The most distinctive residue of this site is a phenylalanine, one of an adjacent pair on a helix, with aspartates close by. It belongs to our target, a nucleotidyltransferase domain-containing protein from Phaeodactylibacter sp., and our binder is a nanobody.

Here is the target, possibly one domain of the protein: MTNRIESNPYLSTAQMSQIRTLCTQYRVASLHLFGSAVTGHFREDSDVDLLVRFQEMDILEYADNFFDFLDELRKVAKREVDLVIEKDLSNPLLIEEINANKALIYEQEDSKVVA

And here is the starting nanobody: DVQLQASGGGSVQAGGSLRLSCVASQNISSSPLMGWYRQVPGSQRERVALILGDESYYAGSVEGRFTISRDNAKNSIYLQMNNLKPEDSAVYYCRAAKKRSYWGQGTQVTVSS

Structure prediction before any mutation:
Amino acid sequence: MTNRIESNPYLSTAQMSQIRTLCTQYRVASLHLFGSAVTGHFREDSDVDLLVRFQEMDILEYADNFFDFLDELRKVAKREVDLVIEKDLSNPLLIEEINANKALIYEQEDSKVVA
Amino acid sequence: DVQLQASGGGSVQAGGSLRLSCVASQNISSSPLMGWYRQVPGSQRERVALILGDESYYAGSVEGRFTISRDNAKNSIYLQMNNLKPEDSAVYYCRAAKKRSYWGQGTQVTVSS
Repeated sequence: MTNRIESNPYLSTAQMSQIRTLCTQYRVASLHLFGSAVTGHFREDSDVDLLVRFQEMDILEYADNFFDFLDELRKVAKREVDLVIEKDLSNPLLIEEINANKALIYEQEDSKVVA
Repeated sequence: DVQLQASGGGSVQAGGSLRLSCVASQNISSSPLMGWYRQVPGSQRERVALILGDESYYAGSVEGRFTISRDNAKNSIYLQMNNLKPEDSAVYYCRAAKKRSYWGQGTQVTVSS
């Protein structure tokens, strides 16, 4: 059992399920919700703040997946999305705040099969 | 909403050069990902060049001949295309990410042998 969230006031159970399907489709390794959607300061006009880590892939494919995942997330969430790449975080205060207040949406299971 | 305006296309003989420009209607200095794609009729758009963070990446078919760059003060990205070949003929589209992905309207490049 993963400790992932199933819904909140900003993203319904159906939206969460759709987002997880997108994560599989675009080869996401992990996705977390953070910011106002987790801290309880959410407003009707708030963006959805998401922290993403992609699986390893060719850099050109990575770019296509980022573009398309962002666009599909916005359609599912029906609001603007601030999609932050985990490896691009460099501000230590922001990193600490995000890590303290993030909620898991999706995490791929580790592969146990080696060819 | 961000609007992207691509320009600089035209006709050139093989071996020639063109410089494409893409001007954004809003500040894109914080955009994590920008690039150029191209499309010939009947085919899907293909990646040509990308800026991801501070680094630039190219399709193998254009590497060494094309250079992508950005000028944040002018809200613009550019594609310098050198040593053009007939197979480079296509409509070229710029693309940028902000709160969503945006496409420019495209600019035609025609390279004659």

Numbering is sequential along each chain, not by an antibody scheme. Every structure and outcome here is computed rather than measured, so each statement about binding is a prediction from a modeled interface.

That phenylalanine is the target's F67. Together with F66, A63, Y62, L60 and I59, it forms a hydrophobic patch, met by the binder's P32 and L33 in CDR1, L50, L52 and Y57 in CDR2, and A97 in CDR3. Around it, the binder's R47, R95 and K99 pair with target aspartates. All our swaps are in the binder, and the starting design is our first running best.

## Step 1: Positions 52 and 97

The predicted effect of L52E+A97Y on affinity is detrimental. L52 normally lies against the target's I59 and Y62, and A97 against F66 and F67, but the variant cannot be placed reliably. A charge on a hydrophobic surface and a big ring in an alanine's space are both plausible causes.

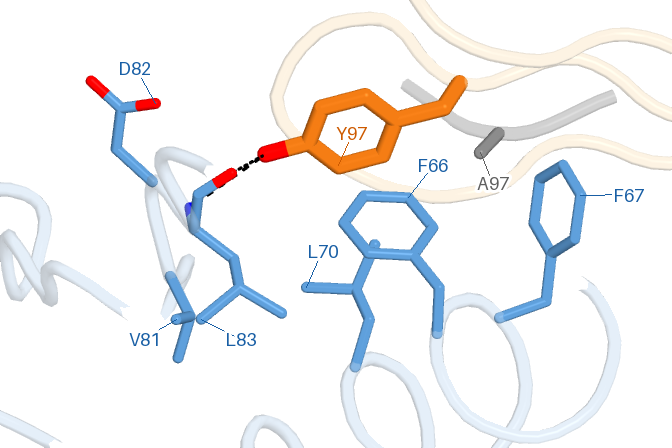
A97Y beside the target's F66, F67 and L70, with the old side chain gray, the new one orange and target residues blue. Throughout, dashed lines are the polar contacts of just the one model drawn; the discussion ignores those that don't recur across predictions.

## Step 2: Positions 33 and 95

Relative to the running best, L33I+R95S weakens the predicted association. L33 covers the target's A63, F66 and F67, while R95 rests on F67 and forms salt bridges with D68 and D71. Isoleucine branches closer to the backbone, and serine has neither arginine's reach nor its charge. Either could matter, and the new binding mode is uncertain.

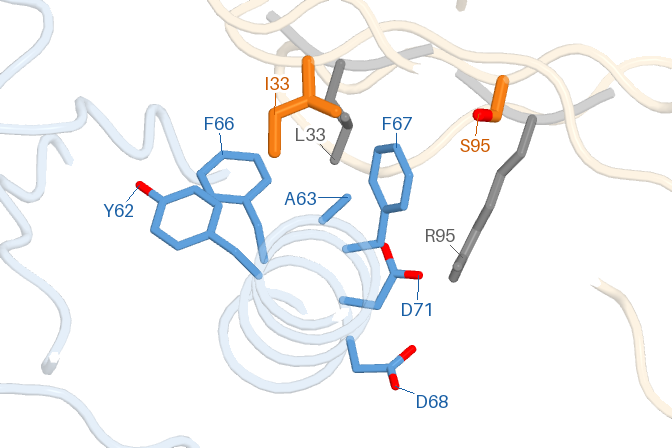
L33I+R95S with the target's A63, F66, F67, D68 and D71.

## Step 3: Position 101

With S101P, the binder is expected to bind less tightly. This CDR3 serine hydrogen-bonds to the target's D71 through both backbone and side chain. Proline touches F67, L70 and D71, but has no amide hydrogen or hydroxyl to donate, which probably explains the loss. The binder's L52 also slips off I59.

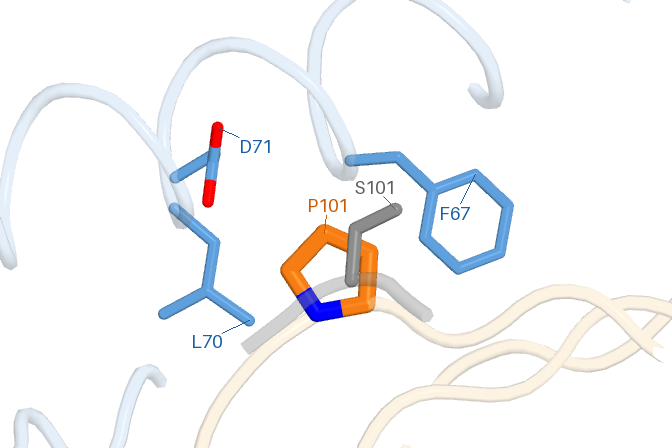
S101P with the target's F67, L70 and D71.

## Step 4: Position 52

For the L52F variant, predicted affinity holds about steady. Phenylalanine keeps leucine's contacts with the target's I59 and Y62 and adds A63. There seems to be room for a larger hydrophobic group, but no reward for it, so leucine stays.

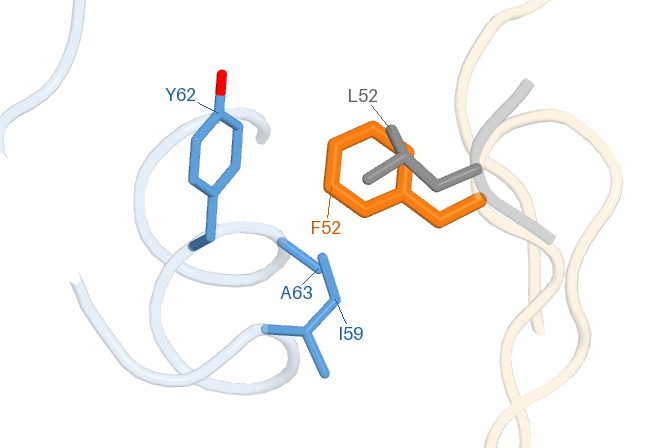
L52F with the target's I59, Y62 and A63.

## Step 5: Positions 33, 95 and 99

The computed effect of L33R+R95Q+K99L is strongly detrimental, and no dependable pose emerges. We have put a charge where L33 meets the target's phenylalanines, neutralized R95, and removed the lysine that pairs with the target's D47 and D82. Each looks like a chemical mismatch, though we cannot divide the blame.

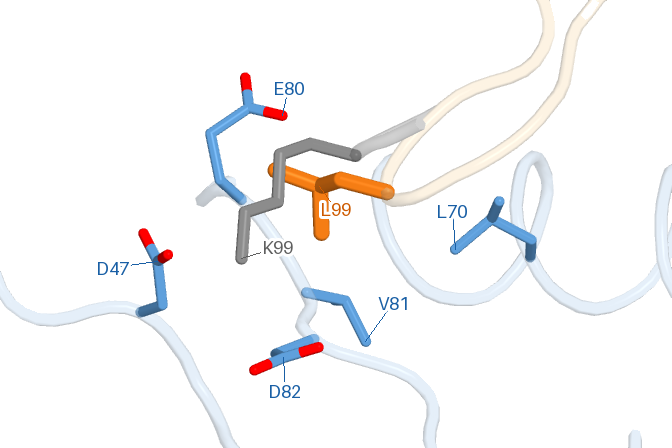
K99L, laid onto the earlier design's pose, with the target's D47, E80 and D82.

## Step 6: Positions 31, 33 and 56

S31I+L33I+S56T weakens the modeled association. Neither serine has a lasting contact with the target, whereas L33 sits on A63, F66 and F67. The variant's placement is uncertain. L33I has now appeared in two weaker designs, which suggests that side-chain shape matters here, but we have not seen it alone.

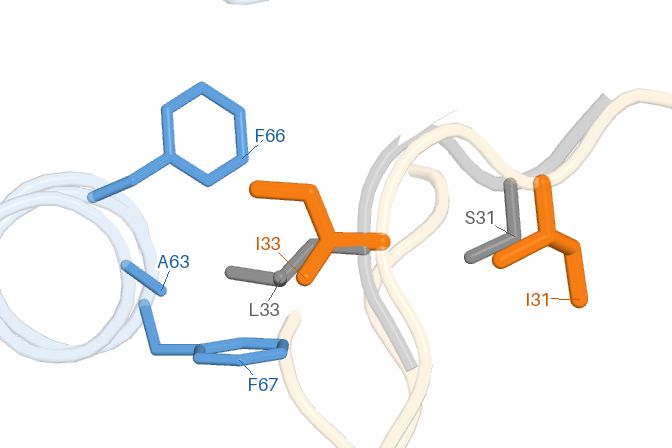
L33I and S31I with the target's A63, F66 and F67.

## Step 7: Positions 50 and 100

With L50H+R100F, we expect looser binding. R100 lies beside the target's R74, a like charge, and phenylalanine removes that repulsion while touching R74 and E80. In CDR2, however, histidine keeps only A63 of leucine's contacts with L60 and A63, and the binder's L52 loses I59. Poorer coverage of the hydrophobic patch may outweigh any electrostatic relief.

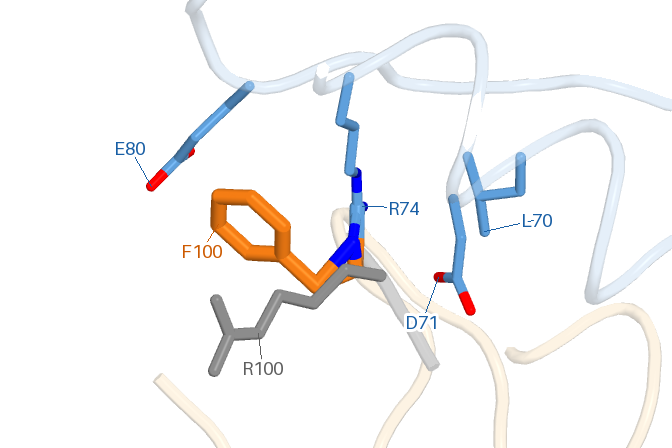
R100F with the target's R74 and E80.

## Step 8: Positions 57 and 58

For Y57I+Y58M, modeled affinity is essentially unchanged. Isoleucine keeps the contact with the target's I59 and adds L60, while methionine gives up Y58's faint touch on L60. Neither CDR2 ring seems essential, but the pair is not carried forward.

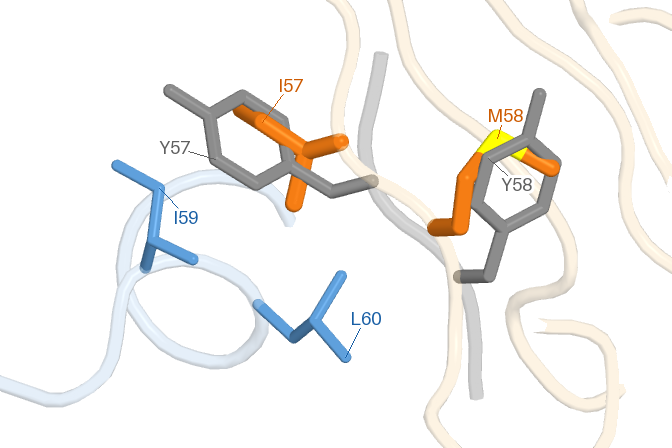
Y57I+Y58M with the target's I59 and L60.

## Step 9: Positions 30, 56 and 99

From S30N+S56P+K99R, we expect no real effect on affinity. Positions 30 and 56 stay clear of the target. Arginine at 99 keeps the salt bridge to the target's D47 and the contact with E80, but loses the bridge to D82. This acidic corner appears to accept either positive side chain. The running best stands.

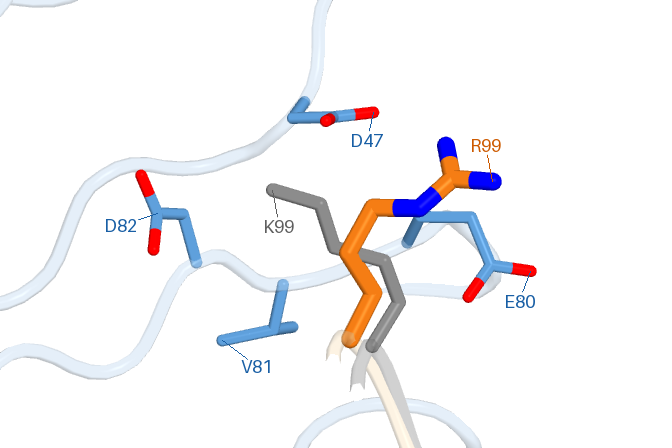
K99R with the target's D47, E80 and D82.

## Step 10: Positions 99 and 100

Relative to the running best, K99W+R100D greatly weakens the predicted association. Aspartate might seem a natural partner for the target's R74, but tryptophan cannot replace lysine's salt bridges to D47 and D82. The pair also turns a positive stretch of CDR3 negative, near the target's E80. That may be the trouble, though the pose is too uncertain to tell.

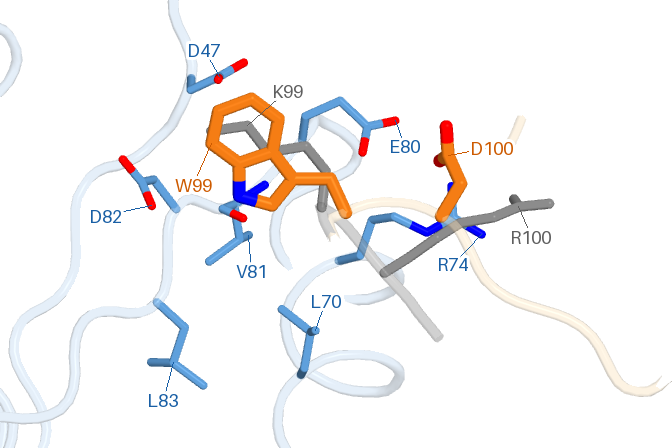
K99W+R100D, laid onto the earlier design's pose, with the target's D47, R74, E80 and D82.

## Step 11: Position 95

With R95F, the binder is expected to bind far less tightly, and it has no well-defined pose. Here we have a single swap, so the position itself matters. Arginine lays its flexible chain on the target's F67 and offers its charge to D68 and D71. A rigid, neutral ring presumably cannot do both jobs, which also fits the weaker designs carrying serine or glutamine.

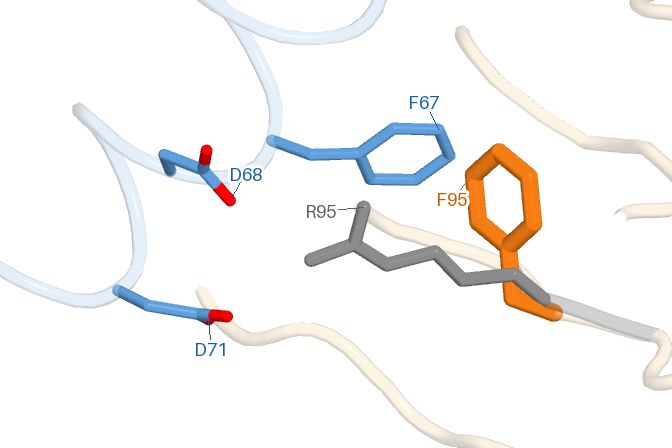
R95F, laid onto the earlier design's pose, with the target's F67, D68 and D71.

## Step 12: Positions 34 and 53

For M34V+G53S, predicted affinity improves. Valine gives up methionine's marginal contact with the target's F67. In CDR2, where glycine made no lasting contact, serine now hydrogen-bonds to the target's D88. That bond is the likelier explanation, although the swaps arrive together. Both go into the new running best.

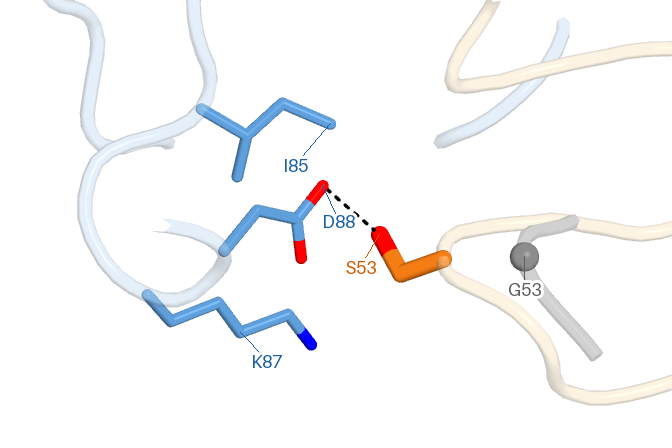
G53S with the target's I85, K87 and D88.

## Step 13: Position 53

S53H has no appreciable predicted effect. Histidine keeps the hydrogen bond to the target's D88 and also leans against that residue. A hydrogen-bonding partner seems to be enough here, with nothing gained from extra bulk, so we keep serine.

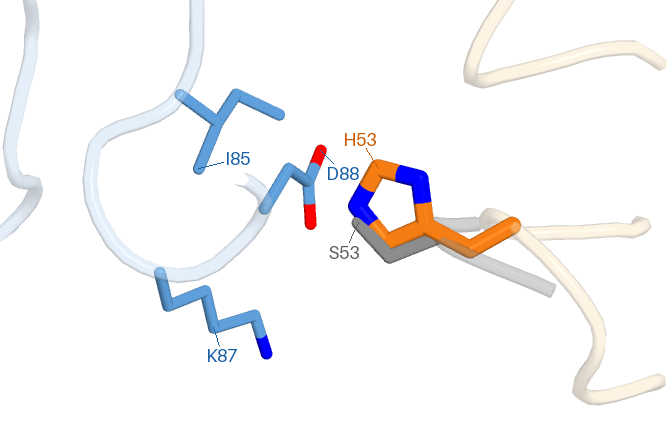
S53H with the target's I85, K87 and D88.

## Step 14: Positions 32, 33 and 101

P32R+L33V+S101T sharply weakens the computed association. Arginine at 32 keeps the target's I85, reaches V84 and forms a salt bridge with D88, but abandons F66. Valine touches the same residues as L33 with a shorter side chain. Threonine keeps the side-chain hydrogen bond to D71 but loses the backbone one. A new salt bridge apparently cannot make up for these changes at the center.

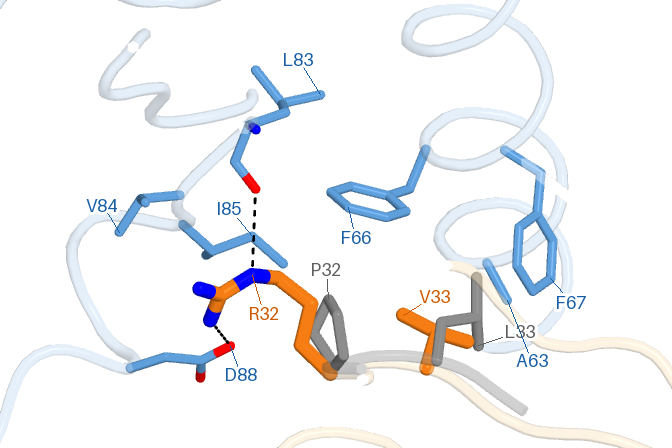
L33V and P32R with the target's A63, F66, F67, I85 and D88.

## Step 15: Positions 54, 57 and 102

With D54G+Y57V+Y102W, the binder is expected to bind more tightly. Valine at 57 touches the target's L60 as well as I59, while positions 54 and 102 have no stable contact before or after. The binder's R95 loses its bridge to D68.

Isoleucine made the same contacts at 57 in step 8 without a gain, so contacts alone do not explain this. Removing a negative charge near an acidic target might help. All three swaps are carried forward.

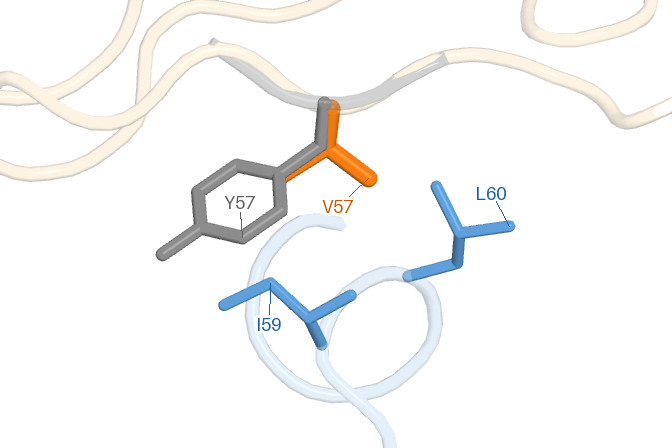
Y57V with the target's I59 and L60.

## Step 16: Position 98

For K98Y, modeled affinity improves. This CDR3 lysine has no steady partner, tyrosine only grazes the target's L70, and the binder's R47 loses some contact with D64. The gain belongs to this swap, but the contacts do not account for it. Y98 joins the running best.

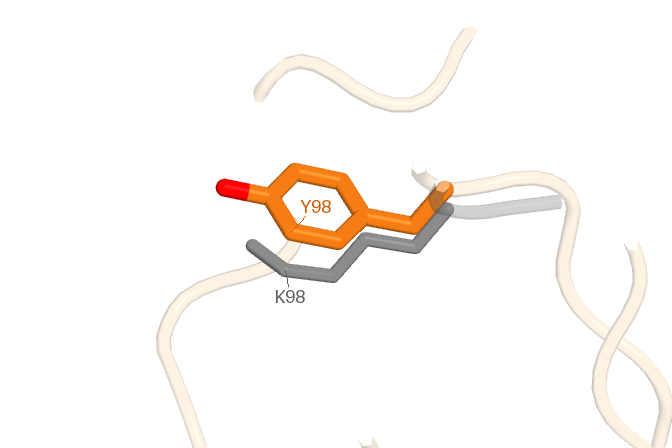
K98Y, with no target residue close enough to be drawn.

## Step 17: Positions 32, 52 and 98

The predicted effect of P32I+L52I+Y98I is strongly detrimental. Isoleucine at 32 still meets the target's F66 and I85, and at 52 it still meets I59, Y62 and A63. At 98, the light touch on L70 disappears. So little change in contacts hardly explains so large a drop. Perhaps losing proline's rigidity, or adding branches near the backbone, disturbs the loops.

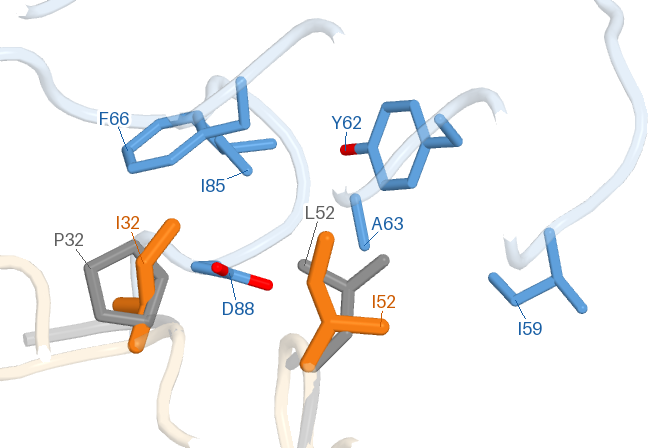
L52I and P32I with the target's I59, Y62, A63, F66 and I85.

## Step 18: Positions 52, 53 and 101

Relative to the running best, L52N+S53R+S101R greatly weakens the modeled association, leaving no credible pose. Asparagine puts a polar group where L52 meets the target's I59, Y62 and A63. Long arginines replace the serines bonded to D88 and D71. Their charge suits aspartate, but their size may not, and none of the swaps is isolated.

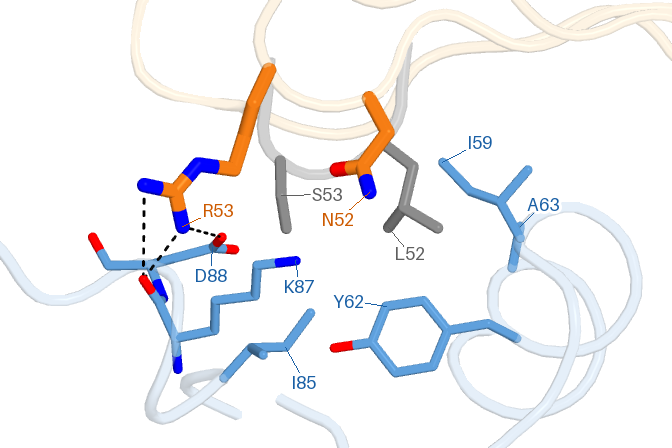
L52N and S53R with the target's I59, Y62, A63 and D88.

## Step 19: Position 98

With Y98G, the binder is expected to bind less tightly. Glycine just brushes the target's L70 and V81, and the binder's R95 even regains a salt bridge to D71, so again the contacts are no guide. Tyrosine outperforms both lysine and glycine here, possibly by supporting the shape of CDR3. We keep it.

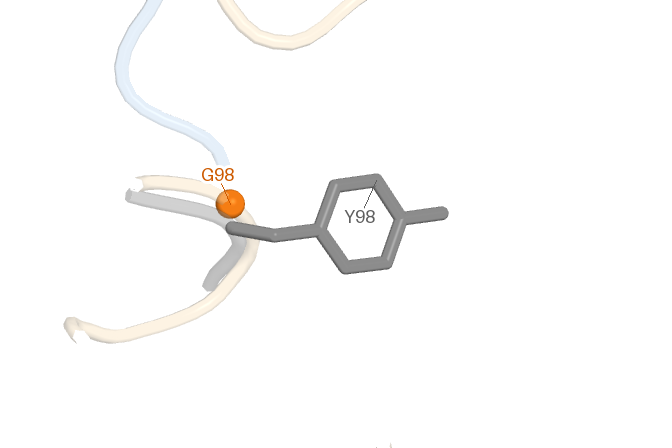
Y98G, with no target residue close enough to be drawn.

## What the target wants

The best design overall carries M34V+G53S+D54G+Y57V+K98Y+Y102W. It is predicted to bind far better than the start, with a confidently modeled interface.

Here is its sequence: DVQLQASGGGSVQAGGSLRLSCVASQNISSSPLVGWYRQVPGSQRERVALILSGESVYAGSVEGRFTISRDNAKNSIYLQMNNLKPEDSAVYYCRAAYKRSWWGQGTQVTVSS

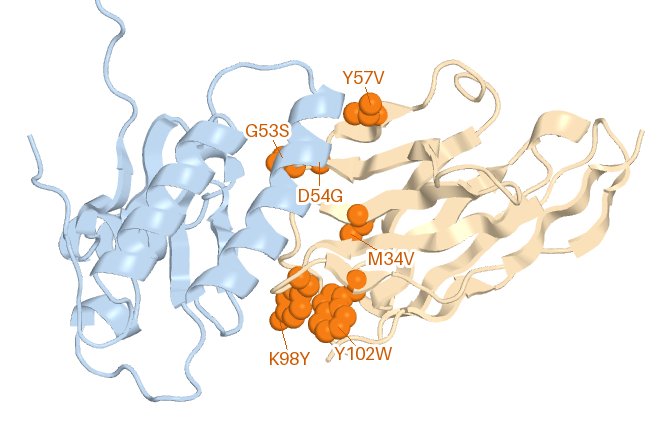
The final complex, with the target pale blue, the binder pale orange and the side chains that differ from the start as orange spheres.

The predictions favor a close hydrophobic fit at the center: the binder's P32, L33 and A97 around the target's F66 and F67, leucine or phenylalanine at 52 against I59, Y62 and A63, and a compact aliphatic residue at 57 over I59 and L60.

Around that center, they favor partners for the target's aspartates. On the binder, that means R47 for D64, lysine or arginine at 99 for the corner around D47, serine or histidine at 53 for D88, and S101 with its backbone free to donate to D71. They also favor arginine at 95, although only its contact with F67 persists in the final model, and tyrosine at 98, for reasons the contacts leave open.

They argue most directly against phenylalanine at 95, proline at 101 and glycine at 98. On the weaker evidence of combined swaps, they also discourage polar or charged groups on the hydrophobic patch, isoleucine or valine at 33, and losing the proline at 32 or the positive charge at 99.